# Reading a minibinder interface on a TnsA endonuclease domain

The target was a TnsA endonuclease N-terminal domain-containing protein from Pseudomonadota, and the sequence used may represent just one domain of it.

Target sequence: MRARRFRTQQDIERYVAQGYGHGVGAGYKPWLRVQDVPSRGRSRKVHGLKTGRIHHVLSDLEYRYLAALEFSERVVDIREQFPLLPVASVQDIARRRGIRYPLYAGTTVPFVMTTDFVVTVKSDDGSVREFARTVNLMIWWFTGRAWARGAGFTRLNRSRALISSAC

Starting minibinder, 71 residues: EDDDFENFPPDYSSEVNGEDVKRELYMNGYTAVFTDKNVYVYDDKTGELIETFDDPKNLPAAIVFIYFLSQ

Folding the sequences together gives this model.
């Protein structure tokens, strides 16, 4: 199985038009699917009892986190492989932070980053809140730049620049 | 005006800077508050306003900003 690649901006636009990264509950389509990644050994399709759909998790950590979410009474929706779109907004934030934004290999197409989960939780008073979780950085490791050094970069910069210079 | 969650009233102040609160996103010790006009990002530990975005429907921007704060 070969990893999905976007060679042009129009390829991304077609993917969005097909509904990837859009919807909620049973209608949500994750941006990254098991068939779109190069390794099957750590990626799984899991039937989601809360959502009534097949979830695409790309690591053992994501699988265990998904299992924990399924046991939580307060979790009412789980959107895995959630894309950070429009890419122009993400690129602007990266530029302001002095971070070189990654491209798909061999192209000029900006990489579509994902967060591992956006989780919807119902509070005791019935209000609905959202949580974003990143349990691994596998996609960012493929770019080989500041993104791959995220954890070390955070420790190095936490006191001097991360909060203030992001503005 | 916007009642996408007709049975889920917000569990937070109904206003920030005179703007109606529509959603909250929690990530890595930060809270992004989405109004009809802006997104306000707060540090949960200090209560300080860290950043304001003038694109009130841009959930990805809030996620990315918070991600870079916490890395």
């Amino acid at each position: 199985m070969r990893a999905r690649r976007f060679r042009t901006q129009q390829d991304i636009e077609r993917y969005v038009a097909q509904g990837y990264g859009h919807g909620v509950g049973a209608g949500y389509k994750p941006w990254l699917r098991v068939q779109d990644v190069p390794s099957r050994g750590r990626s799984r399709k899991v039937h989601g009892l809360k959502t009534g759909r097949i979830h695409h998790v790309l690591s053992d950590l994501e699988y265990r986190y998904l299992a924990a979410l399924e046991f939580s009474e307060r979790v009412v929706d789980i959107r895995e492989q959630f894309p950070l779109l429009p890419v122009a907004s993400v690129q602007d934030i990266a530029r302001r932070r002095g971070i070189r934004y990654p491209l798909y290999a061999g192209t000029t197409v900006p990489f579509v980053m994902t967060t591992d989960f956006v989780v919807t939780v119902k509070s005791d008073d019935g209000s609905v809140r959202e949580f974003a979780r990143t349990v691994n950085l596998m996609i960012w490791w493929f770019t080989g730049r500041a993104w791959a050094r995220g954890a070390g970069f955070t420790r190095l910069n936490r006191s001097r620049a991360l909060i203030s210079s992001a503005c | 005006e916007d009642d996408d969650f007709e049975n889920f009233p917000p569990d937070y102040s109904s206003e920030v800077n005179g703007e109606d609160v529509k959603r909250e996103l929690y990530m890595n010790g930060y809270t992004a508050v989405f109004t009809d006009k802006n997104v306000y990002v707060y540090d949960d530990k200090t209560g300080e306003l860290i950043e304001t975005f003038d694109d009130p429907k841009n959930l990805p921007a809030a996620i990315v900003f918070i991600y870079f704060l916490s890395q």

The site included a target strand running from Arg129 to Arg133, a loop from Phe82 to Pro86, and a helix bearing Ser89, Val90, Ile93, Ala94 and Arg97. In the starting design, the binder's first strand paired with that target strand, while the binder's helix lay against the loop and helix.

All structures and effects on binding described here were computed, not measured. Each step introduced mutations into the parent, the best design up to that point, and was judged against it.

## 1. Tyr67Asp and Ser70Thr

Together, Tyr67Asp and Ser70Thr were predicted to leave the stability of the complex about the same. Tyr67, on the binder's helix, had rested against target Thr134 and Leu137, whereas the short, charged aspartate found no lasting partner. Binder position 70 had none with either side chain. The pose shifted, and the tolerated loss of the ring suggested that its packing was dispensable in this design. The starting design remained the parent.

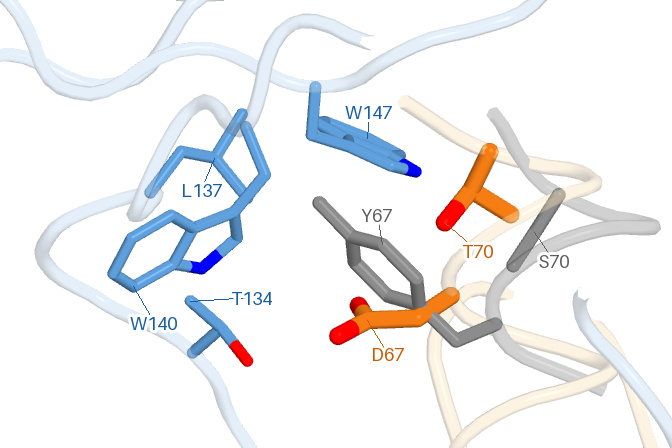
Tyr67Asp and Ser70Thr near target Thr134, Leu137, Trp140 and Trp147, with old side chains in gray, new ones in orange and target residues in blue. Only one of the repeated predictions is pictured each time, with dashes for its possible hydrogen bonds; the discussion ignores those that don't recur across predictions.

## 2. Val64Glu

Val64Glu was predicted to destabilize the complex. From the binder's helix, valine had fitted against target Leu84, Val90 and Ile93, all hydrophobic. The glutamate variant could not be placed reliably on the target. A carboxylate among such residues gives up water without gaining a polar partner, which probably accounted for the result. Valine stayed.

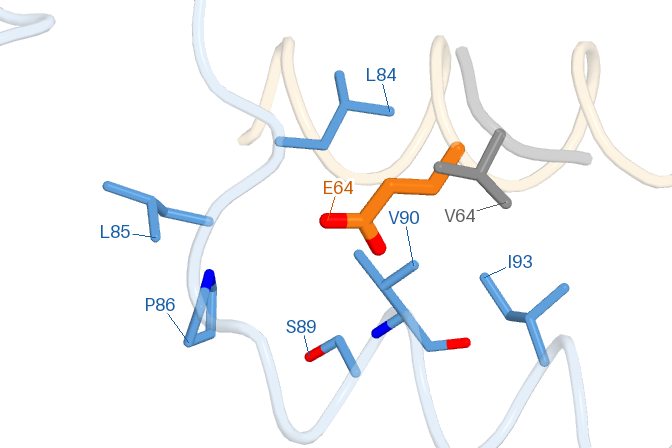
Val64Glu beside target Leu84, Val90, Ile93 and their neighbors.

## 3. Asp11Tyr and Pro60Trp

The prediction for Asp11Tyr with Pro60Trp was a less stable complex. In a binder loop, Asp11 had formed a salt bridge with target Arg129, although it also sat near the like-charged Asp125. Pro60, in the binder's helix, had nestled against target Leu84 and Leu85. No dependable binding arrangement emerged for the variant. Losing the charge pair or crowding the target loop with tryptophan could each have been responsible, and neither mutation was kept.

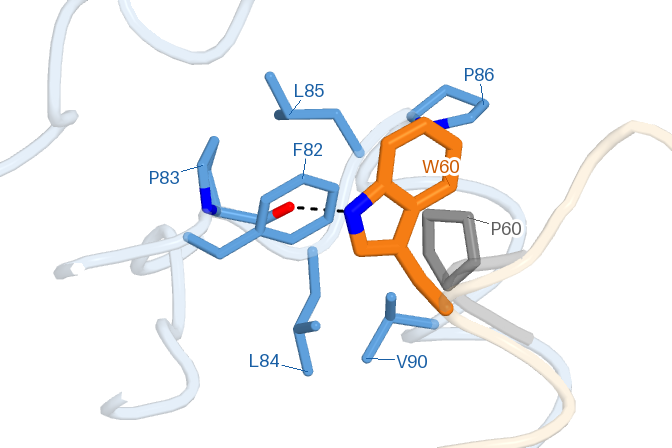
Pro60Trp beside the target loop from Phe82 to Pro86, with Val90.

## 4. Leu25Lys and Phe65Leu

Combining Leu25Lys with Phe65Leu was predicted to destabilize the complex. Leu25, on the binder's first strand, had lain against target Glu130 and Phe131, while Phe65 on the binder's helix had only grazed target Ile93. The variant's position on the target was uncertain. Lysine may have been a poor substitute in a hydrophobic contact, but the change at binder position 65 could also have mattered. Both were dropped.

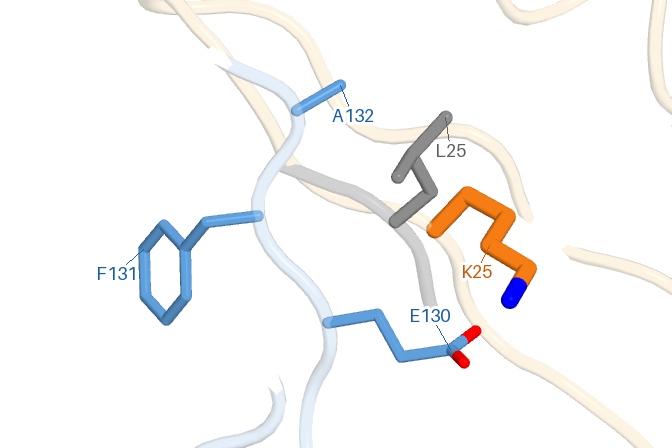
Leu25Lys near target Glu130, Phe131 and Ala132, with the variant laid onto the parent's pose.

## 5. Glu24Gln

Glu24Gln was predicted to stabilize the complex. On the binder's first strand, glutamate had made a salt bridge with target Arg129 and a backbone hydrogen bond with target Glu130. Neutral glutamine kept only the backbone bond.

The pose shifted, and binder Tyr26 lost its hold on target Arg129. In exchange, binder Pro9 made a backbone hydrogen bond to that arginine, binder Phe8 met target Ser123, and binder Arg23 settled against target Glu130. The new arrangement apparently outweighed the salt bridge, a reminder that exposed charge pairs can be worth little. This variant became the parent.

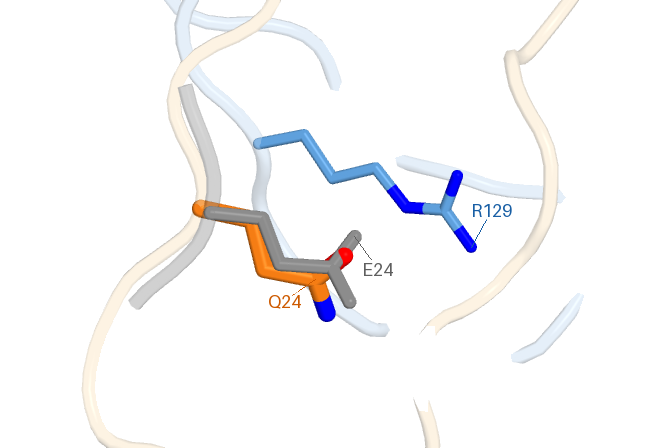
Glu24Gln next to target Arg129.

## 6. Phe68Leu

A less stable complex was predicted for Phe68Leu. The ring on the binder's helix had spanned target Ile93, Ala94, Arg97 and Ile99, but leucine reached only Arg97 and Ile99. The pose moved, bringing in a salt bridge from binder Glu51 to target Arg96 while separating binder Leu25 from target Phe131, among other exchanges. Hydrophobic character alone seemed insufficient here, with the breadth of the ring likely needed to cover the patch. Phenylalanine was retained.

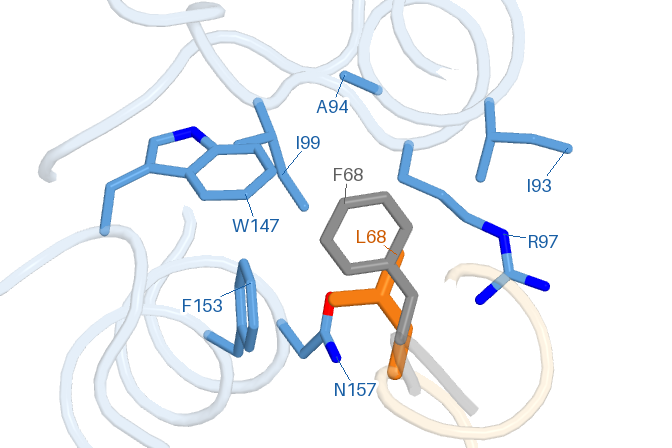
Phe68Leu among target residues including Ile93, Ala94, Arg97 and Ile99.

## 7. Arg23His

Arg23His was predicted to destabilize the complex. Arginine, on the binder's first strand, had lain along target Glu130 and formed a salt bridge with it, despite the nearby positive charge of target Arg79. Histidine, shorter and mostly uncharged, merely brushed target Val128 and Glu130, and the pose shifted. Unlike the salt bridge given up in step 5, this one appeared to be useful, so arginine stayed.

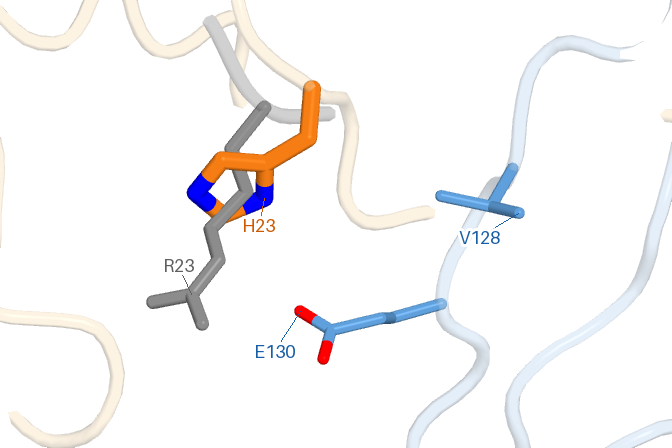
Arg23His beside target Val128 and Glu130.

## 8. Pro60Ser and Leu69Thr

Pro60Ser and Leu69Thr were jointly predicted to stabilize the complex. Both lay in the binder's helix. Serine preserved proline's contact with target Leu84 and Leu85 and added a hydrogen bond to the Leu85 backbone. Threonine hydrogen-bonded to target Arg97, which leucine had scarcely reached. The pose shifted, and binder Ile63 left target Phe82.

Each mutation put a small hydroxyl-bearing side chain beside a polar partner, a plausible source of the gain, although this step could not divide the credit. Both passed into the new parent.

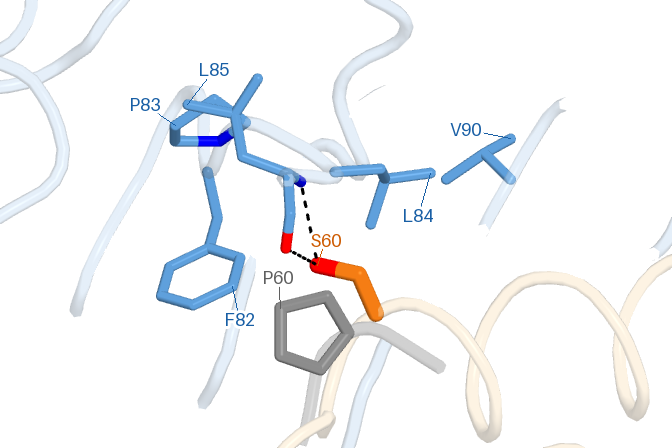
Pro60Ser beside target Phe82, Pro83, Leu84, Leu85 and Val90.

## 9. Asp3Glu and Ala61Leu

With Asp3Glu and Ala61Leu, the complex was predicted to become more stable. In the binder's N-terminal loop, Asp3 had leaned on target Arg133. The longer glutamate instead lay against target Tyr65 and Ala68, with a backbone hydrogen bond to target Ser72. On the binder's helix, Ala61 had hardly reached target Ile93, whereas leucine pressed against both Ser89 and Ile93.

Nearby, binder Asn58 exchanged its hydrogen bond to target Ser89 for one to the Leu85 backbone. Binder Ser60 gained a bond to the backbone of target Pro83, and binder Ile63 returned to target Phe82. Fuller packing at either mutated position might have helped, and the pair was carried forward.

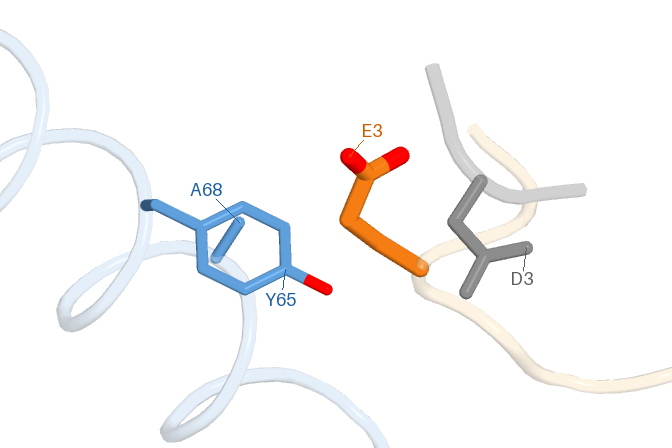
Asp3Glu near target Tyr65 and Ala68, with the old binder laid onto the new pose.

## 10. Pro10Val

Pro10Val made little difference to the predicted stability. Proline, in the binder's N-terminal loop, had made only glancing contact with target Arg129, and valine had no persistent contact. The neighboring binder Pro9 lost its interactions with target Arg129 and Phe131 at no evident cost, suggesting some freedom in this stretch. The parent was unchanged.

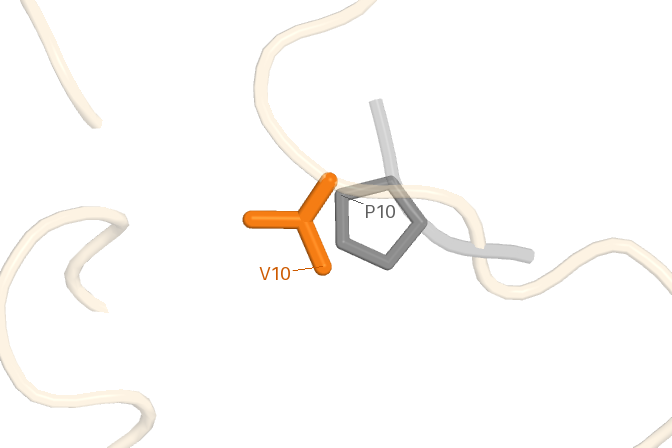
Pro10Val, with no target residue close enough to be drawn.

## 11. Thr69Leu

Thr69Leu, which restored the starting residue, was predicted to destabilize the complex greatly. The hydrogen bond from the binder's helix to target Arg97 disappeared, leaving leucine just within reach of the arginine. Elsewhere, binder Phe53 lost target Ile93, and a new salt bridge from binder Glu3 to target Arg133 evidently did not compensate.

This single mutation isolated one half of step 8. It showed that threonine mattered to the prediction in this parent, probably through its hydroxyl group, and threonine was kept.

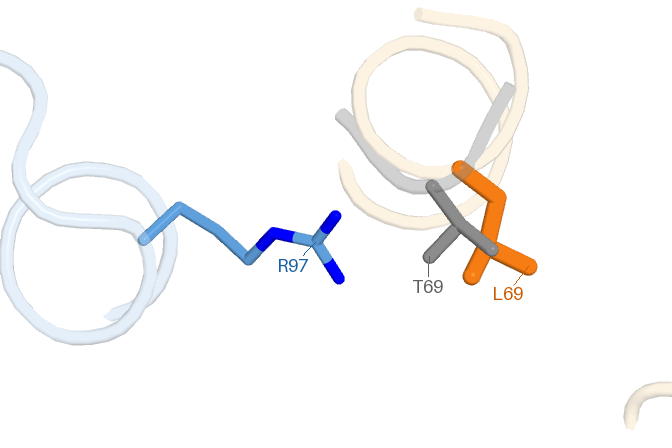
Thr69Leu next to target Arg97.

## 12. Pro10Val and Lys22Glu

Pro10Val paired with Lys22Glu was predicted neither to stabilize nor to destabilize the complex appreciably. Valine again lacked proline's faint contact with target Arg129. On the binder's first strand, Lys22 had had no regular partner, while Glu22 made a backbone hydrogen bond with target Val128, as did binder Gln24. Losses in the binder's N-terminal loop, including Phe8 against target Ser123, may have offset the extra strand pairing. Neither mutation was adopted.

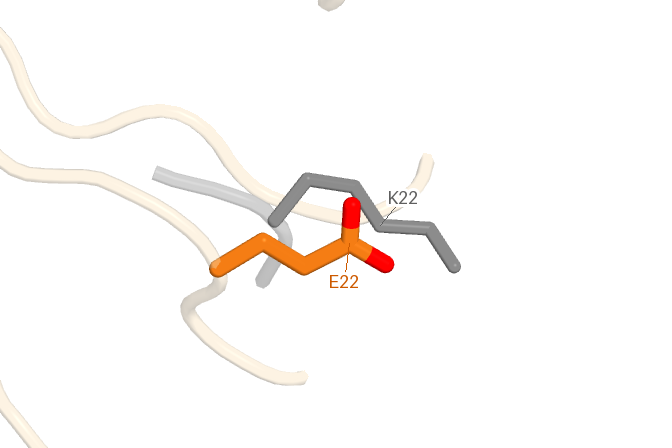
Lys22Glu, with no target residue near enough to appear.

## 13. Lys22Glu and Thr69Leu

A large destabilization was predicted for Lys22Glu with Thr69Leu. Binder position 22 made no consistent target contact before or after. Leucine at binder position 69 once more forfeited the hydrogen bond to target Arg97, and binder Phe53 again parted from target Ile93. The resemblance to step 11 pointed to the loss of threonine as the main cause, and the parent stood.

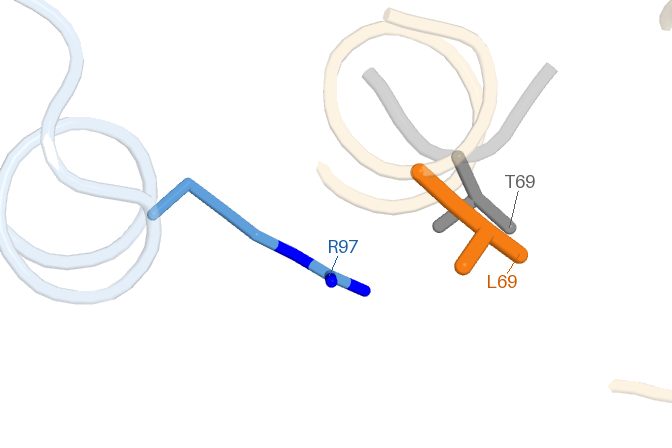
Thr69Leu and target Arg97 in the double mutant.

## 14. Lys22Glu and Val64Ala

Lys22Glu and Val64Ala together were predicted to destabilize the complex. Neither residue at binder position 22 engaged the target. Alanine at binder position 64 kept contact with target Val90 but fell short of Leu84 and Ile93, and contacts in the binder's N-terminal loop were reshuffled. Read alongside step 2, this suggested that position 64 needed enough bulk as well as nonpolar character. The pair was discarded.

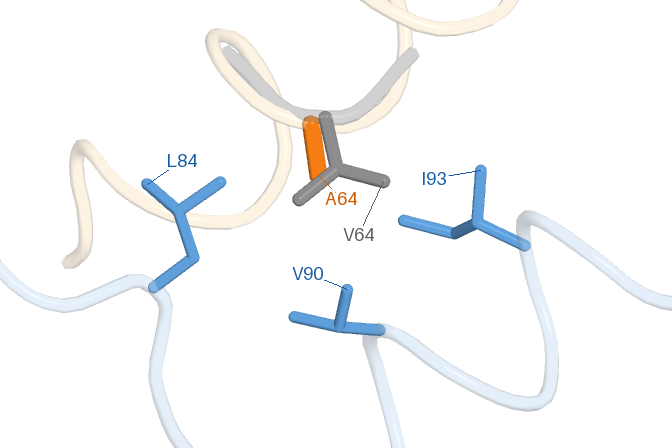
Val64Ala facing target Leu84, Val90 and Ile93.

## 15. Leu25Ile and Phe68Val

The complex was predicted to be much less stable with Leu25Ile and Phe68Val. On the binder's first strand, isoleucine retained target Glu130 but lost Phe131. On the binder's helix, valine touched target Ile93, Arg97 and Phe142, giving up the ring's contacts with Ala94 and Ile99. Binder Asn58 also lost its bond to the backbone of target Leu85. Shrinking position 68 had been unfavorable in step 6, but the altered branching at position 25 may have contributed too. Neither mutation was kept.

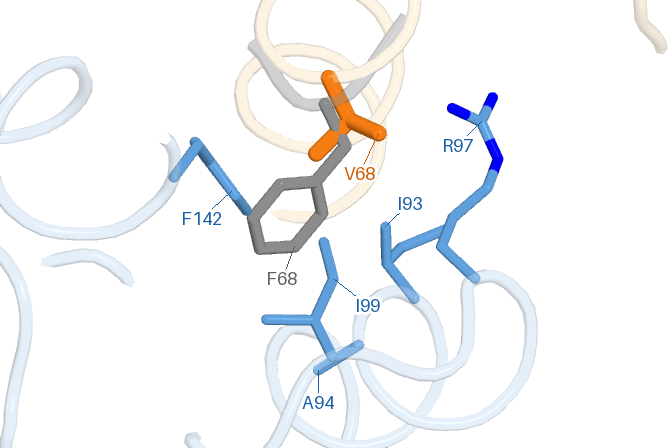
Phe68Val among target Ile93, Ala94, Arg97, Ile99 and Phe142.

## 16. Lys22Glu

Alone, Lys22Glu left the predicted stability essentially unchanged. Neither side chain at this position on the binder's first strand held a contact with the target. That indifference to charge reversal supported attributing the losses in steps 13 and 14 to Thr69Leu and Val64Ala. The parent was retained.

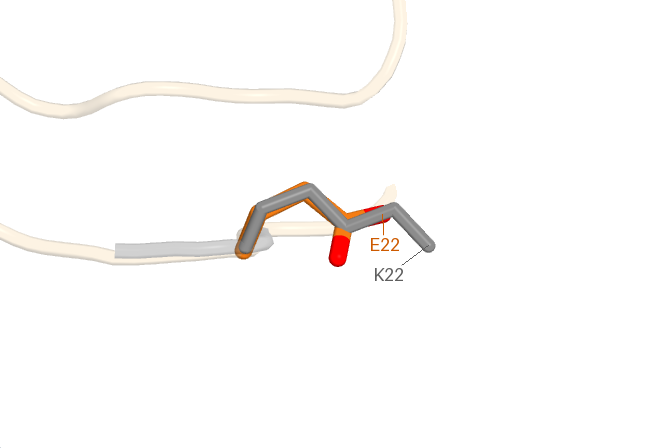
Lys22Glu on its own, with no target residue within drawing range.

## The final design and what the target wants

The best design came from step 9 and carried Asp3Glu, Glu24Gln, Pro60Ser, Ala61Leu and Leu69Thr. It was predicted to form a far more stable complex than the starting design, with a confidently modelled interface.

Final sequence: EDEDFENFPPDYSSEVNGEDVKRQLYMNGYTAVFTDKNVYVYDDKTGELIETFDDPKNLSLAIVFIYFTSQ

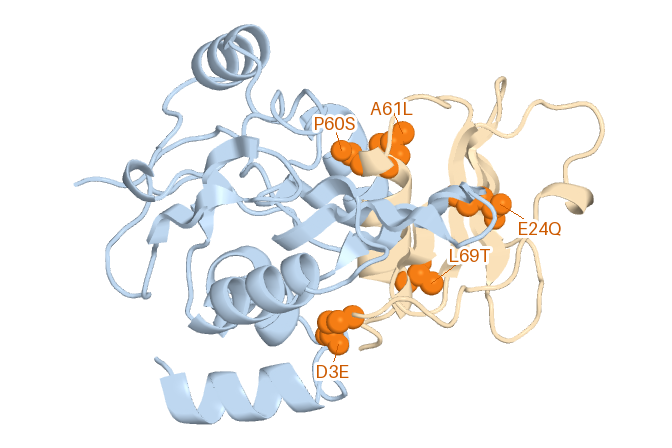
The whole final complex, with the target in pale blue, the binder in pale orange and side chains that differ from the start as orange spheres.

On the binder's helix, the predictions favored a hydrophobic center: valine at position 64 against target Leu84, Val90 and Ile93, and a broad aromatic ring at 68 over target Ile93, Ala94 and Ile99. At the edge of this patch they favored threonine at 69, hydrogen-bonded to target Arg97. Binder Ser60 against the target loop's backbone, Leu61 against the target helix and Glu3 near target Tyr65 also belonged to the favored design, though none was tested alone.

Along the binder's first strand, the predictions favored arginine at 23 opposite target Glu130 and neutral glutamine at 24, with backbone pairing to target Glu130 and Ala132. Binder Leu25 lay against target Phe131, as did Phe5 and Phe8, which were never varied. Binder positions 10 and 22 tolerated the substitutions tried, as did 67 and 70 in the starting design.

The predictions argued against a charged or undersized side chain at binder position 64, a smaller aliphatic one at 68, leucine at 69 and histidine at 23. Tryptophan at 60, tyrosine at 11, leucine at 65, and lysine or isoleucine at 25 appeared only in unfavorable pairs, so the case against each was less certain.